# Mutating a nanobody against a helix-turn-helix regulator

The starting design is a 121-residue nanobody (VHH) that lays its three CDR loops and part of its framework against a helix-turn-helix transcriptional regulator from Bacillota.

Target sequence: MNTKIKEIKMYLKRLRDLREDMDLKQSEIAKILNIQQTVYSRYERGFQNIPLEHLIKLANMYNVSLDYIFGRTNNKKINQ

Starting nanobody: EVKLVESGGGLVQPGGSLRLSCAASGRIDSINIMGWYRQTPGKQRDLVAGITRDGSLFYGDSVKGRFTISRDNTKNTVYLQMNSLKPEDTAVYYCAARLARSPDEPPRVYWGQGTQVTVSS

In silico complex, binder last:
């Protein structure tokens, strides 16, 4: 139960960390997703749920698994 | 250990075209995003265009519809086709490569040395 709650909060941190690790602005991610920067900011701050299609797009762009983003593994690679 | 070499800059009249190239060498198989930024004196580097590993293209607002980014994976090169050039496009253009962090390596952003584009009558 506590592990499930921690996993839900983990993905916001991992999305922010992945973006910052590549020195990307929120506005640049927003352009990749074809959305407004303010919408992406709300995703990262947890004020708006990220749609599944955007989450999959980011996972493909970052070349990481969804399990990594949700904190179920520390292994970033999908099948490499 | 990624090296980026830009080419194709120069002087062109308004309305003209230029094609920039950025050749990447070294450990290029880990690059997640390649793109172009531009900078005028006294200002920060602005996004011009980018292409992601999965092939998504994105552009800065001021160049959308006029510039096209493309990639030749066999040459590890990205291109920026710049059409309908305006004096406002005058800047130093920098190629950038961004690598996602891996468990064993720190994240890296690599920059080229820049190529001057001048749009003037």
């Amino acid at each position: 139960m506590n592990t499930k709650i921690k996993e839900i909060k983990m993905y916001l941190k991992r999305l922010r960390d992945l973006r910052e690790d590549m020195d990307l602005k929120q506005s640049e991610i927003a352009k990749i997703l074809n959305i407004q920067q303010t919408v992406y900011s709300r995703y990262e701050r947890g004020f708006q749920n990220i749609p599944l299609e955007h989450l999959i797009k980011l996972a493909n762009m970052y070349n990481v698994s969804l399990d990594y983003i949700f904190g179920r593994t520390n292994n970033k690679k999908i099948n490499q | 250990e990624v090296k980026l070499v830009e080419s194709g800059g120069g002087l062109v009249q308004p309305g003209g075209s230029l094609r920039l190239s950025c050749a990447a060498s070294g450990r290029i198989d880990s690059i997640n995003i390649m793109g172009w930024y531009r900078q005028t004196p006294g200002k920060q580097r602005d996004l011009v265009a980018g292409i992601t590993r999965d092939g998504s293209l994105f552009y800065g607002d001021s160049v959308k519809g006029r510039f096209t980014i493309s990639r030749d994976n066999t040459k590890n090169t990205v291109y920026l086709q710049m059409n309908s050039l305006k004096p406002e496009d005058t800047a130093v253009y920098y190629c950038a490569a961004r690598l996602a962090r891996s468990p064993d390596e720190p994240p890296r952003v690599y920059w080229g040395q820049g190529t001057q584009v001048t749009v003037s009558s």

All structures and binding outcomes here are computed predictions, not measurements. Residues are numbered sequentially along each chain, not by an antibody scheme.

In CDR1, Asn32 and Ile33 rest on target Met22. CDR2 covers target Lys31, Ile32, Lys57 and Met61, while CDR3 follows the target from Asp21 to Leu24. From the framework, Tyr37 hydrogen-bonds to target Glu28, and Leu47 and Asp61 meet target Lys31.

Each mutant is made from, and compared with, the best design so far, called the template.

## I33V/Y59D

Problem: With I33V/Y59D, would the binder hold the target more firmly?

Solution: No, less firmly, by prediction. Ile33 touches target Met22 and Leu24, whereas the shorter valine reaches only Met22. In CDR2, position 59 grazes target Lys31 either way. Lost packing may be the cause, but the added charge cannot be ruled out.

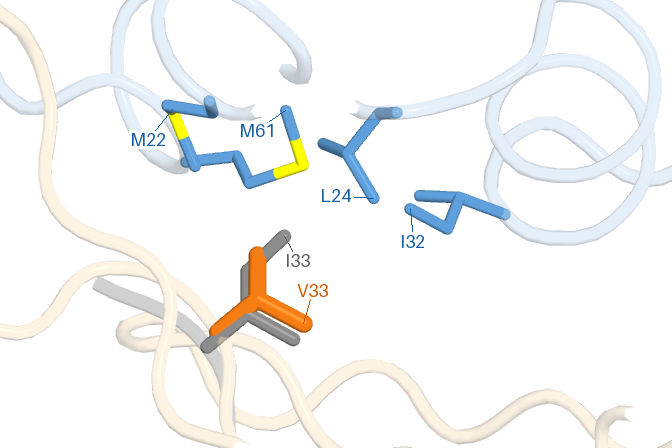
I33V, with the old side chain gray, the new one orange, and target Met22, Leu24, Ile32 and Met61 blue. Here and below, any dashes link polar atoms that lie close in one sampled model; some don't hold up in repeat predictions, and the text doesn't count them.

## F58I

Problem: Does F58I favour or disfavour binding?

Solution: It strongly disfavours predicted binding. Phe58 in CDR2 lies against target Lys31 and Ile32, and with isoleucine the binder cannot be placed reliably. A broad ring probably covers these side chains better than a smaller, branched group.

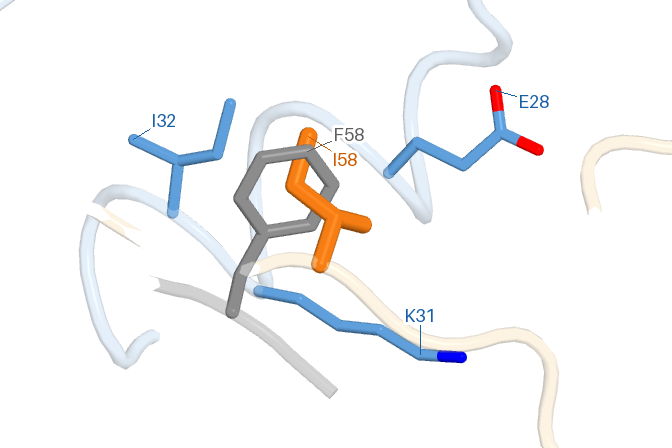
F58I beside target Glu28, Lys31 and Ile32.

## S102W

Problem: Should I expect S102W to boost binding?

Solution: No, expect little change. Ser102 in CDR3 has no lasting partner, while tryptophan leans on target Lys76 and Lys77. Covering these flexible loop lysines seems to earn little, and the mutation is not kept.

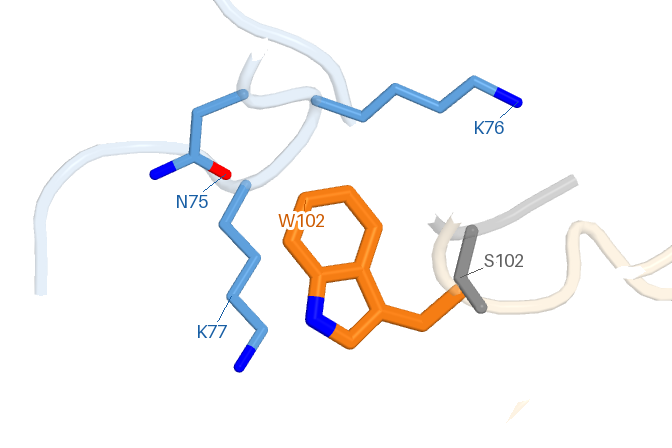
S102W near target Asn75, Lys76 and Lys77.

## R98L

Problem: What does R98L do to the strength of the complex?

Solution: It is predicted to weaken it greatly. Arg98 in CDR3 hydrogen-bonds to the backbone of target Met22 and Asp23 and rests on Leu24. Leucine's side chain cannot donate such bonds, which may explain why no convincing complex emerges.

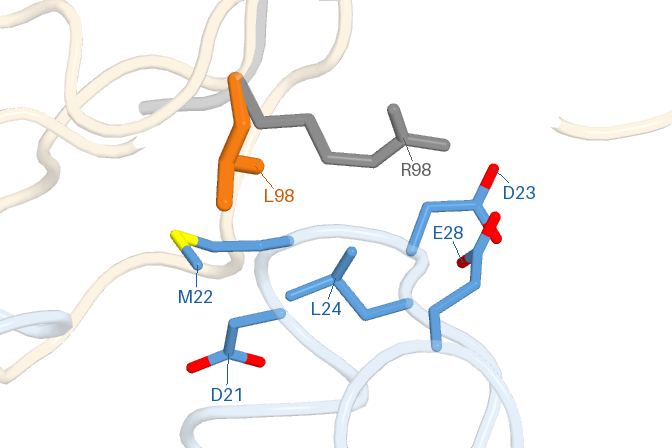
R98L overlaid on the template's pose, with target Asp21 to Leu24 and Glu28.

## L99K

Problem: Would L99K give the binder a firmer hold?

Solution: Yes, the modelled hold is firmer, and this mutant becomes the template. Both residues at this CDR3 position merely brush target Met22, so direct contacts do not explain the gain. The effect may be indirect: binder Arg53 now touches target Met61, and binder Asp54 touches target Asn60.

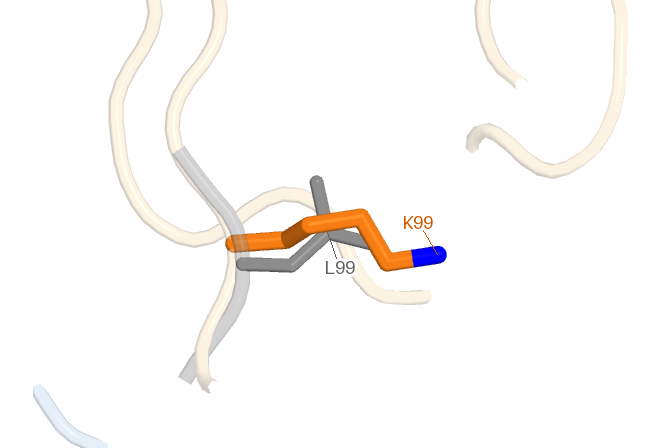
L99K, with no target residue near enough to draw.

## R101F

Problem: Comment on whether R101F favours or disfavours binding.

Solution: It is predicted to do neither, so the template stands. Arg101 in CDR3 has no consistent contact here. Phenylalanine settles against target Lys76, while binder Arg53 leaves target Met61, possibly an even trade.

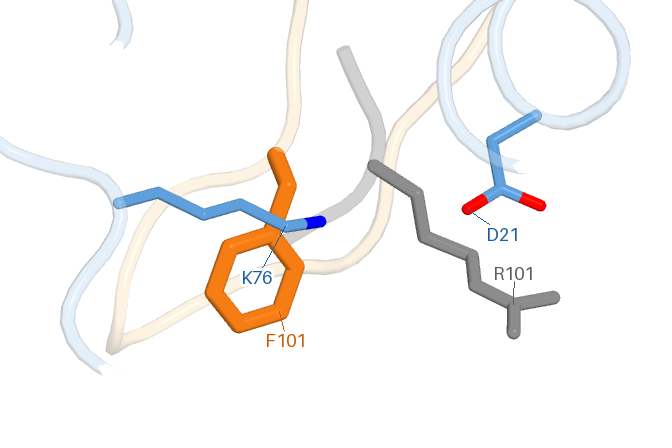
R101F near target Asp21 and Lys76.

## I33W

Problem: Is I33W likely to boost binding?

Solution: No, expect a steep decline. In this template, Ile33 nestles among target Met22, Leu24 and Met61. Tryptophan is hydrophobic too, but probably too bulky for the space, and the mutant finds no dependable fit.

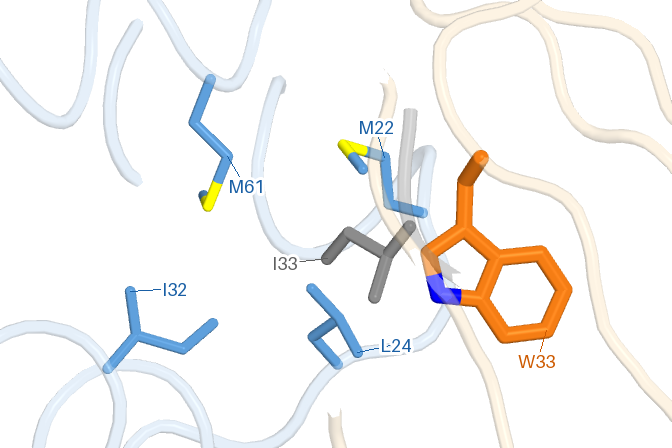
I33W with target Met22, Leu24, Ile32 and Met61.

## R101E/R108E

Problem: How does R101E/R108E affect the strength of the complex?

Solution: It greatly weakens the modelled complex, leaving its arrangement uncertain. Lost contacts explain little, since in CDR3 Arg101 has no regular partner and Arg108 only skims target Asp21. Two new negative charges may instead be repelled by target Asp21 and Asp23, though neither mutation is tested alone.

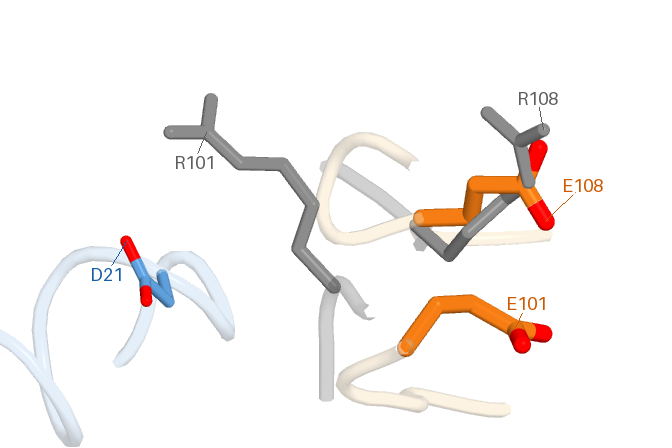
R101E/R108E overlaid on the template's pose, with target Asp21.

## I33L/F58L

Problem: Would a binder carrying I33L/F58L grip the target more firmly?

Solution: No, the predicted grip is looser. Leu33 keeps target Leu24 but gives up Met22 and Met61. Leu58 keeps target Ile32 but trades Lys31 for Glu28. Elsewhere, binder Arg101 gains a salt bridge to target Asp21 while nearing the like-charged Lys76. Both sites remain hydrophobic, which suggests that shape matters at one or both.

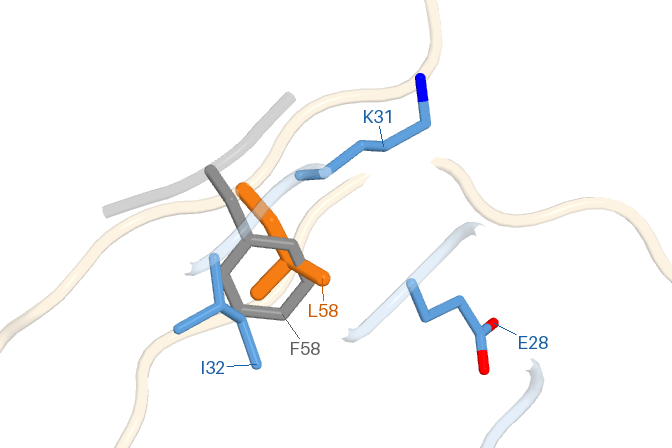
F58L beside target Glu28, Lys31 and Ile32.

## T52I/R98F

Problem: Is T52I/R98F favourable or unfavourable for binding?

Solution: It is computed to be very unfavourable, with no trustworthy binding position. Thr52 in CDR2 sits against target Ile32 and Met61, where isoleucine adds bulk. Phenylalanine cannot replace the hydrogen bonds from Arg98 to the target backbone. Given R98L, that loss could suffice, but the share due to T52I is unknown.

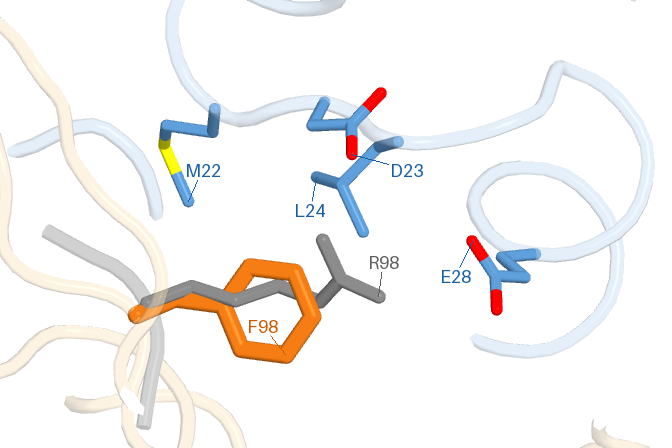
R98F overlaid on the template's pose, with target Met22, Asp23, Leu24 and Glu28.

## N32M

Problem: Should I expect a boost in binding from N32M?

Solution: Yes, a boost is predicted, and N32M joins L99K in the template. Asn32 touches target Met22 and hydrogen-bonds to the backbone of Met61 and Tyr62. Methionine exchanges all this for packing against target Met61. Binder Arg53 and Asp54 also shed contacts, while binder Arg101 meets target Lys76. Nonpolar packing may suit this spot better, although the contacts give no clear explanation.

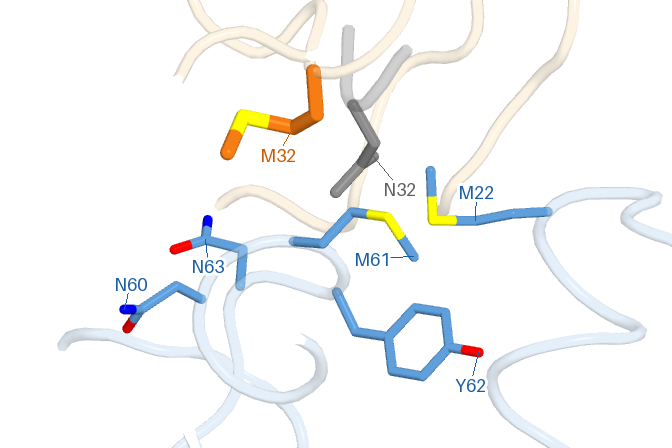
N32M with target Met22 and Asn60 to Asn63.

## P103Q

Problem: What does P103Q do to the strength of the complex?

Solution: Nothing notable is predicted, and proline stays. Either residue at this CDR3 position scarcely reaches target Lys77, so there is probably little to gain or lose.

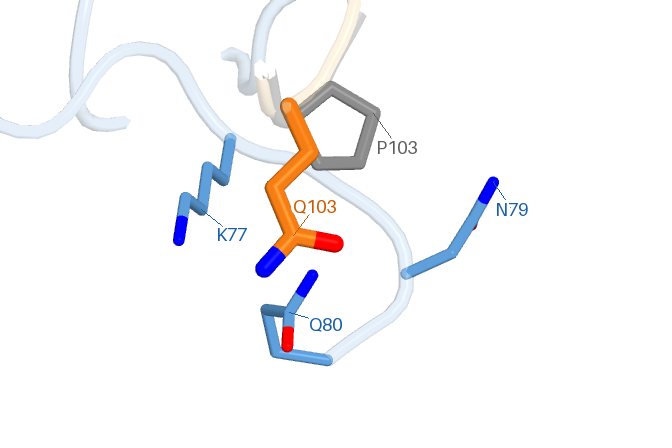
P103Q near target Lys77, Asn79 and Gln80.

## I33K

Problem: With I33K, would the binder hold on more firmly?

Solution: No, far less firmly in the model. Ile33 rests on target Leu24 and Met61, whereas lysine lies against target Met22 and hydrogen-bonds to the backbone of Met22 and Asp23. The binder shifts, separating its Met32 from target Met61 and its Tyr37 from target Glu28. A charge seems ill suited to this nonpolar patch.

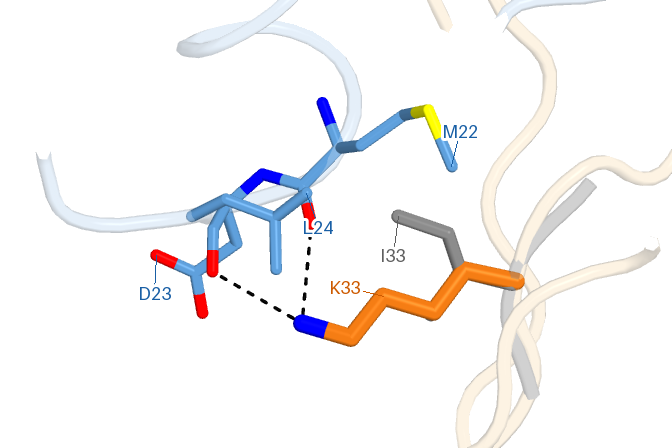
I33K with the template overlaid on the new pose, beside target Met22, Asp23 and Leu24.

## D54Q/F58Y

Problem: Comment on whether D54Q/F58Y favours or disfavours binding.

Solution: It disfavours predicted binding. Asp54 in CDR2 forms a salt bridge with target Lys57, but neutral glutamine turns to the backbone of target Asn60. Tyr58 preserves the ring's contacts with target Lys31 and Ile32, while binder Met32 loses target Met61. The missing salt bridge is a plausible cause, but the added hydroxyl could also contribute.

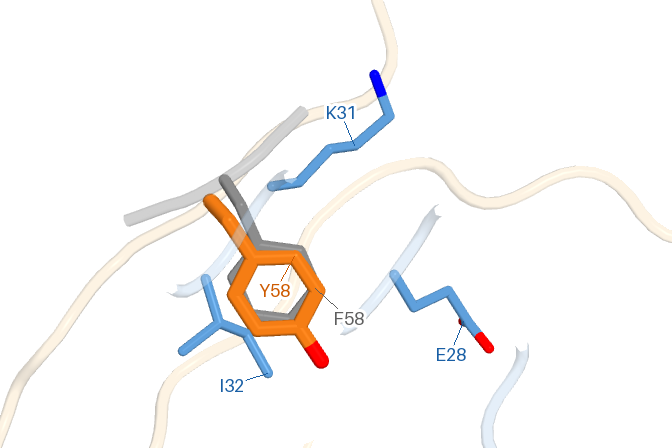
F58Y beside target Glu28, Lys31 and Ile32.

## R98G

Problem: Can I expect R98G to boost binding?

Solution: No, expect a large drop. Glycine removes both the hydrogen bonds to target Met22 and Asp23 and the packing against Leu24, and no reliable placement remains. As with leucine and phenylalanine, the likely problem is losing arginine's long reach and polar tip.

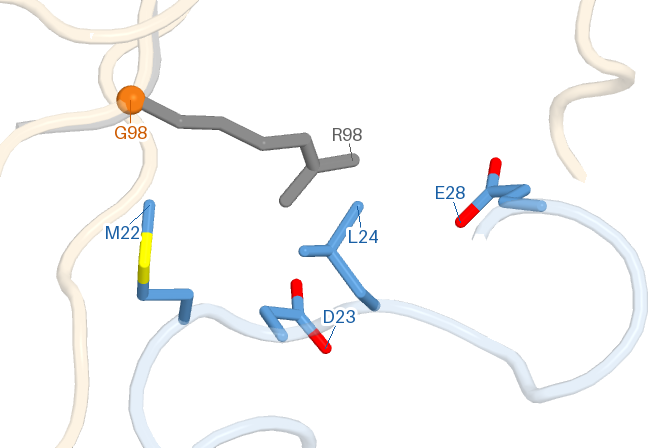
R98G overlaid on the template's pose, with target Met22, Asp23, Leu24 and Glu28.

## S56T/R101F

Problem: How does S56T/R101F change the strength of the complex?

Solution: It strengthens the modelled complex, and both mutations enter the template. In CDR2, Thr56 keeps serine's hydrogen bond to target Lys57 and adds packing against Ile32 and Lys57. Phe101 gives up arginine's salt bridge to target Asp21 but keeps a backbone hydrogen bond to Asn63, and lies against Lys76 and Lys77 without charge repulsion. R101F alone is neutral on an earlier template, which hints at a role for threonine's extra methyl, but the changed background leaves the credit unresolved.

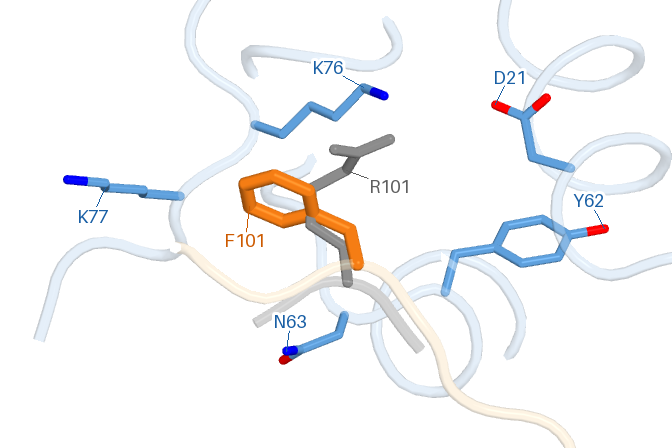
R101F with target Asp21, Tyr62, Asn63, Lys76 and Lys77.

## T52Y

Problem: Would T52Y tighten the binder's hold?

Solution: No, a much looser hold is predicted. Thr52 tucks against target Ile32, where a tyrosine ring probably lacks room, and the mutant has no well-defined position on the target.

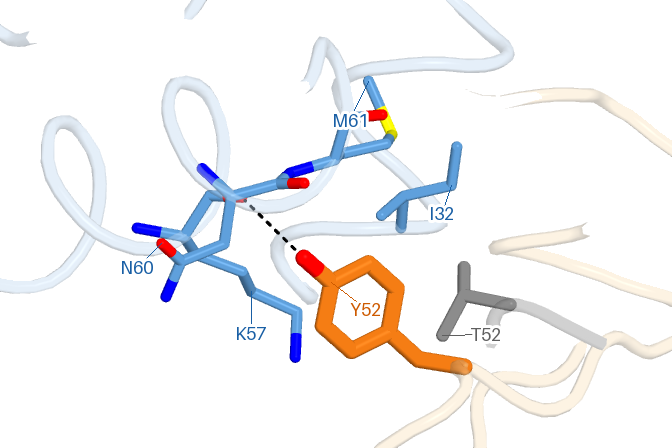
T52Y with target Ile32, Lys57, Asn60 and Met61.

## Y59W

Problem: Does Y59W favour or disfavour binding?

Solution: It does neither in the prediction, so tyrosine stays. Both rings only graze target Lys31, suggesting that the added bulk falls outside the interface.

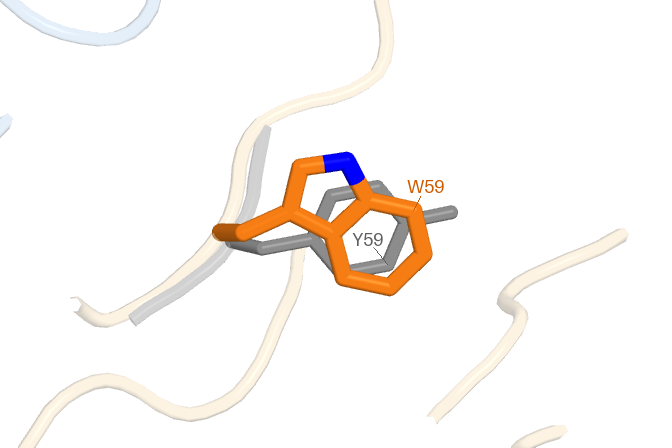
Y59W, with no target residue near enough to draw.

## N32M/S56T/L99K/R101F

The best design overall carries these four mutations. It is predicted to bind far better than the start, through a confidently modelled interface.

Final nanobody: EVKLVESGGGLVQPGGSLRLSCAASGRIDSIMIMGWYRQTPGKQRDLVAGITRDGTLFYGDSVKGRFTISRDNTKNTVYLQMNSLKPEDTAVYYCAARKAFSPDEPPRVYWGQGTQVTVSS

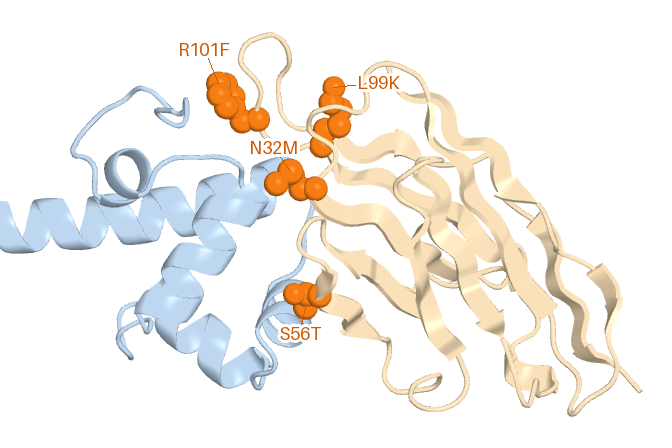
The final complex, with the target pale blue, the binder pale orange and the N32M/S56T/L99K/R101F side chains as orange spheres.

## What this target wants from a binder

The predictions favour a core of arginine at binder position 98, bonding to the backbone of target Met22 and Asp23, isoleucine at 33 against target Leu24 and Met61, and phenylalanine at 58 over target Lys31 and Ile32. Framework Tyr37, Leu47 and Asp61 also make contact, but their importance is untested.

Around this core, the favoured binder has methionine at 32 on target Met61, compact threonines at 52 and 56 on target Ile32, and aspartate at 54 paired with target Lys57. Its Lys99 helps, apparently indirectly, while Phe101 appears in an improvement only alongside Thr56.

The predictions argue against replacing Arg98, putting bulk or positive charge at 33, exchanging the ring at 58 for a branched chain, placing a large ring at 52, or making both 101 and 108 acidic. Extra contact with target Lys76 and Lys77 alone brings no notable predicted gain.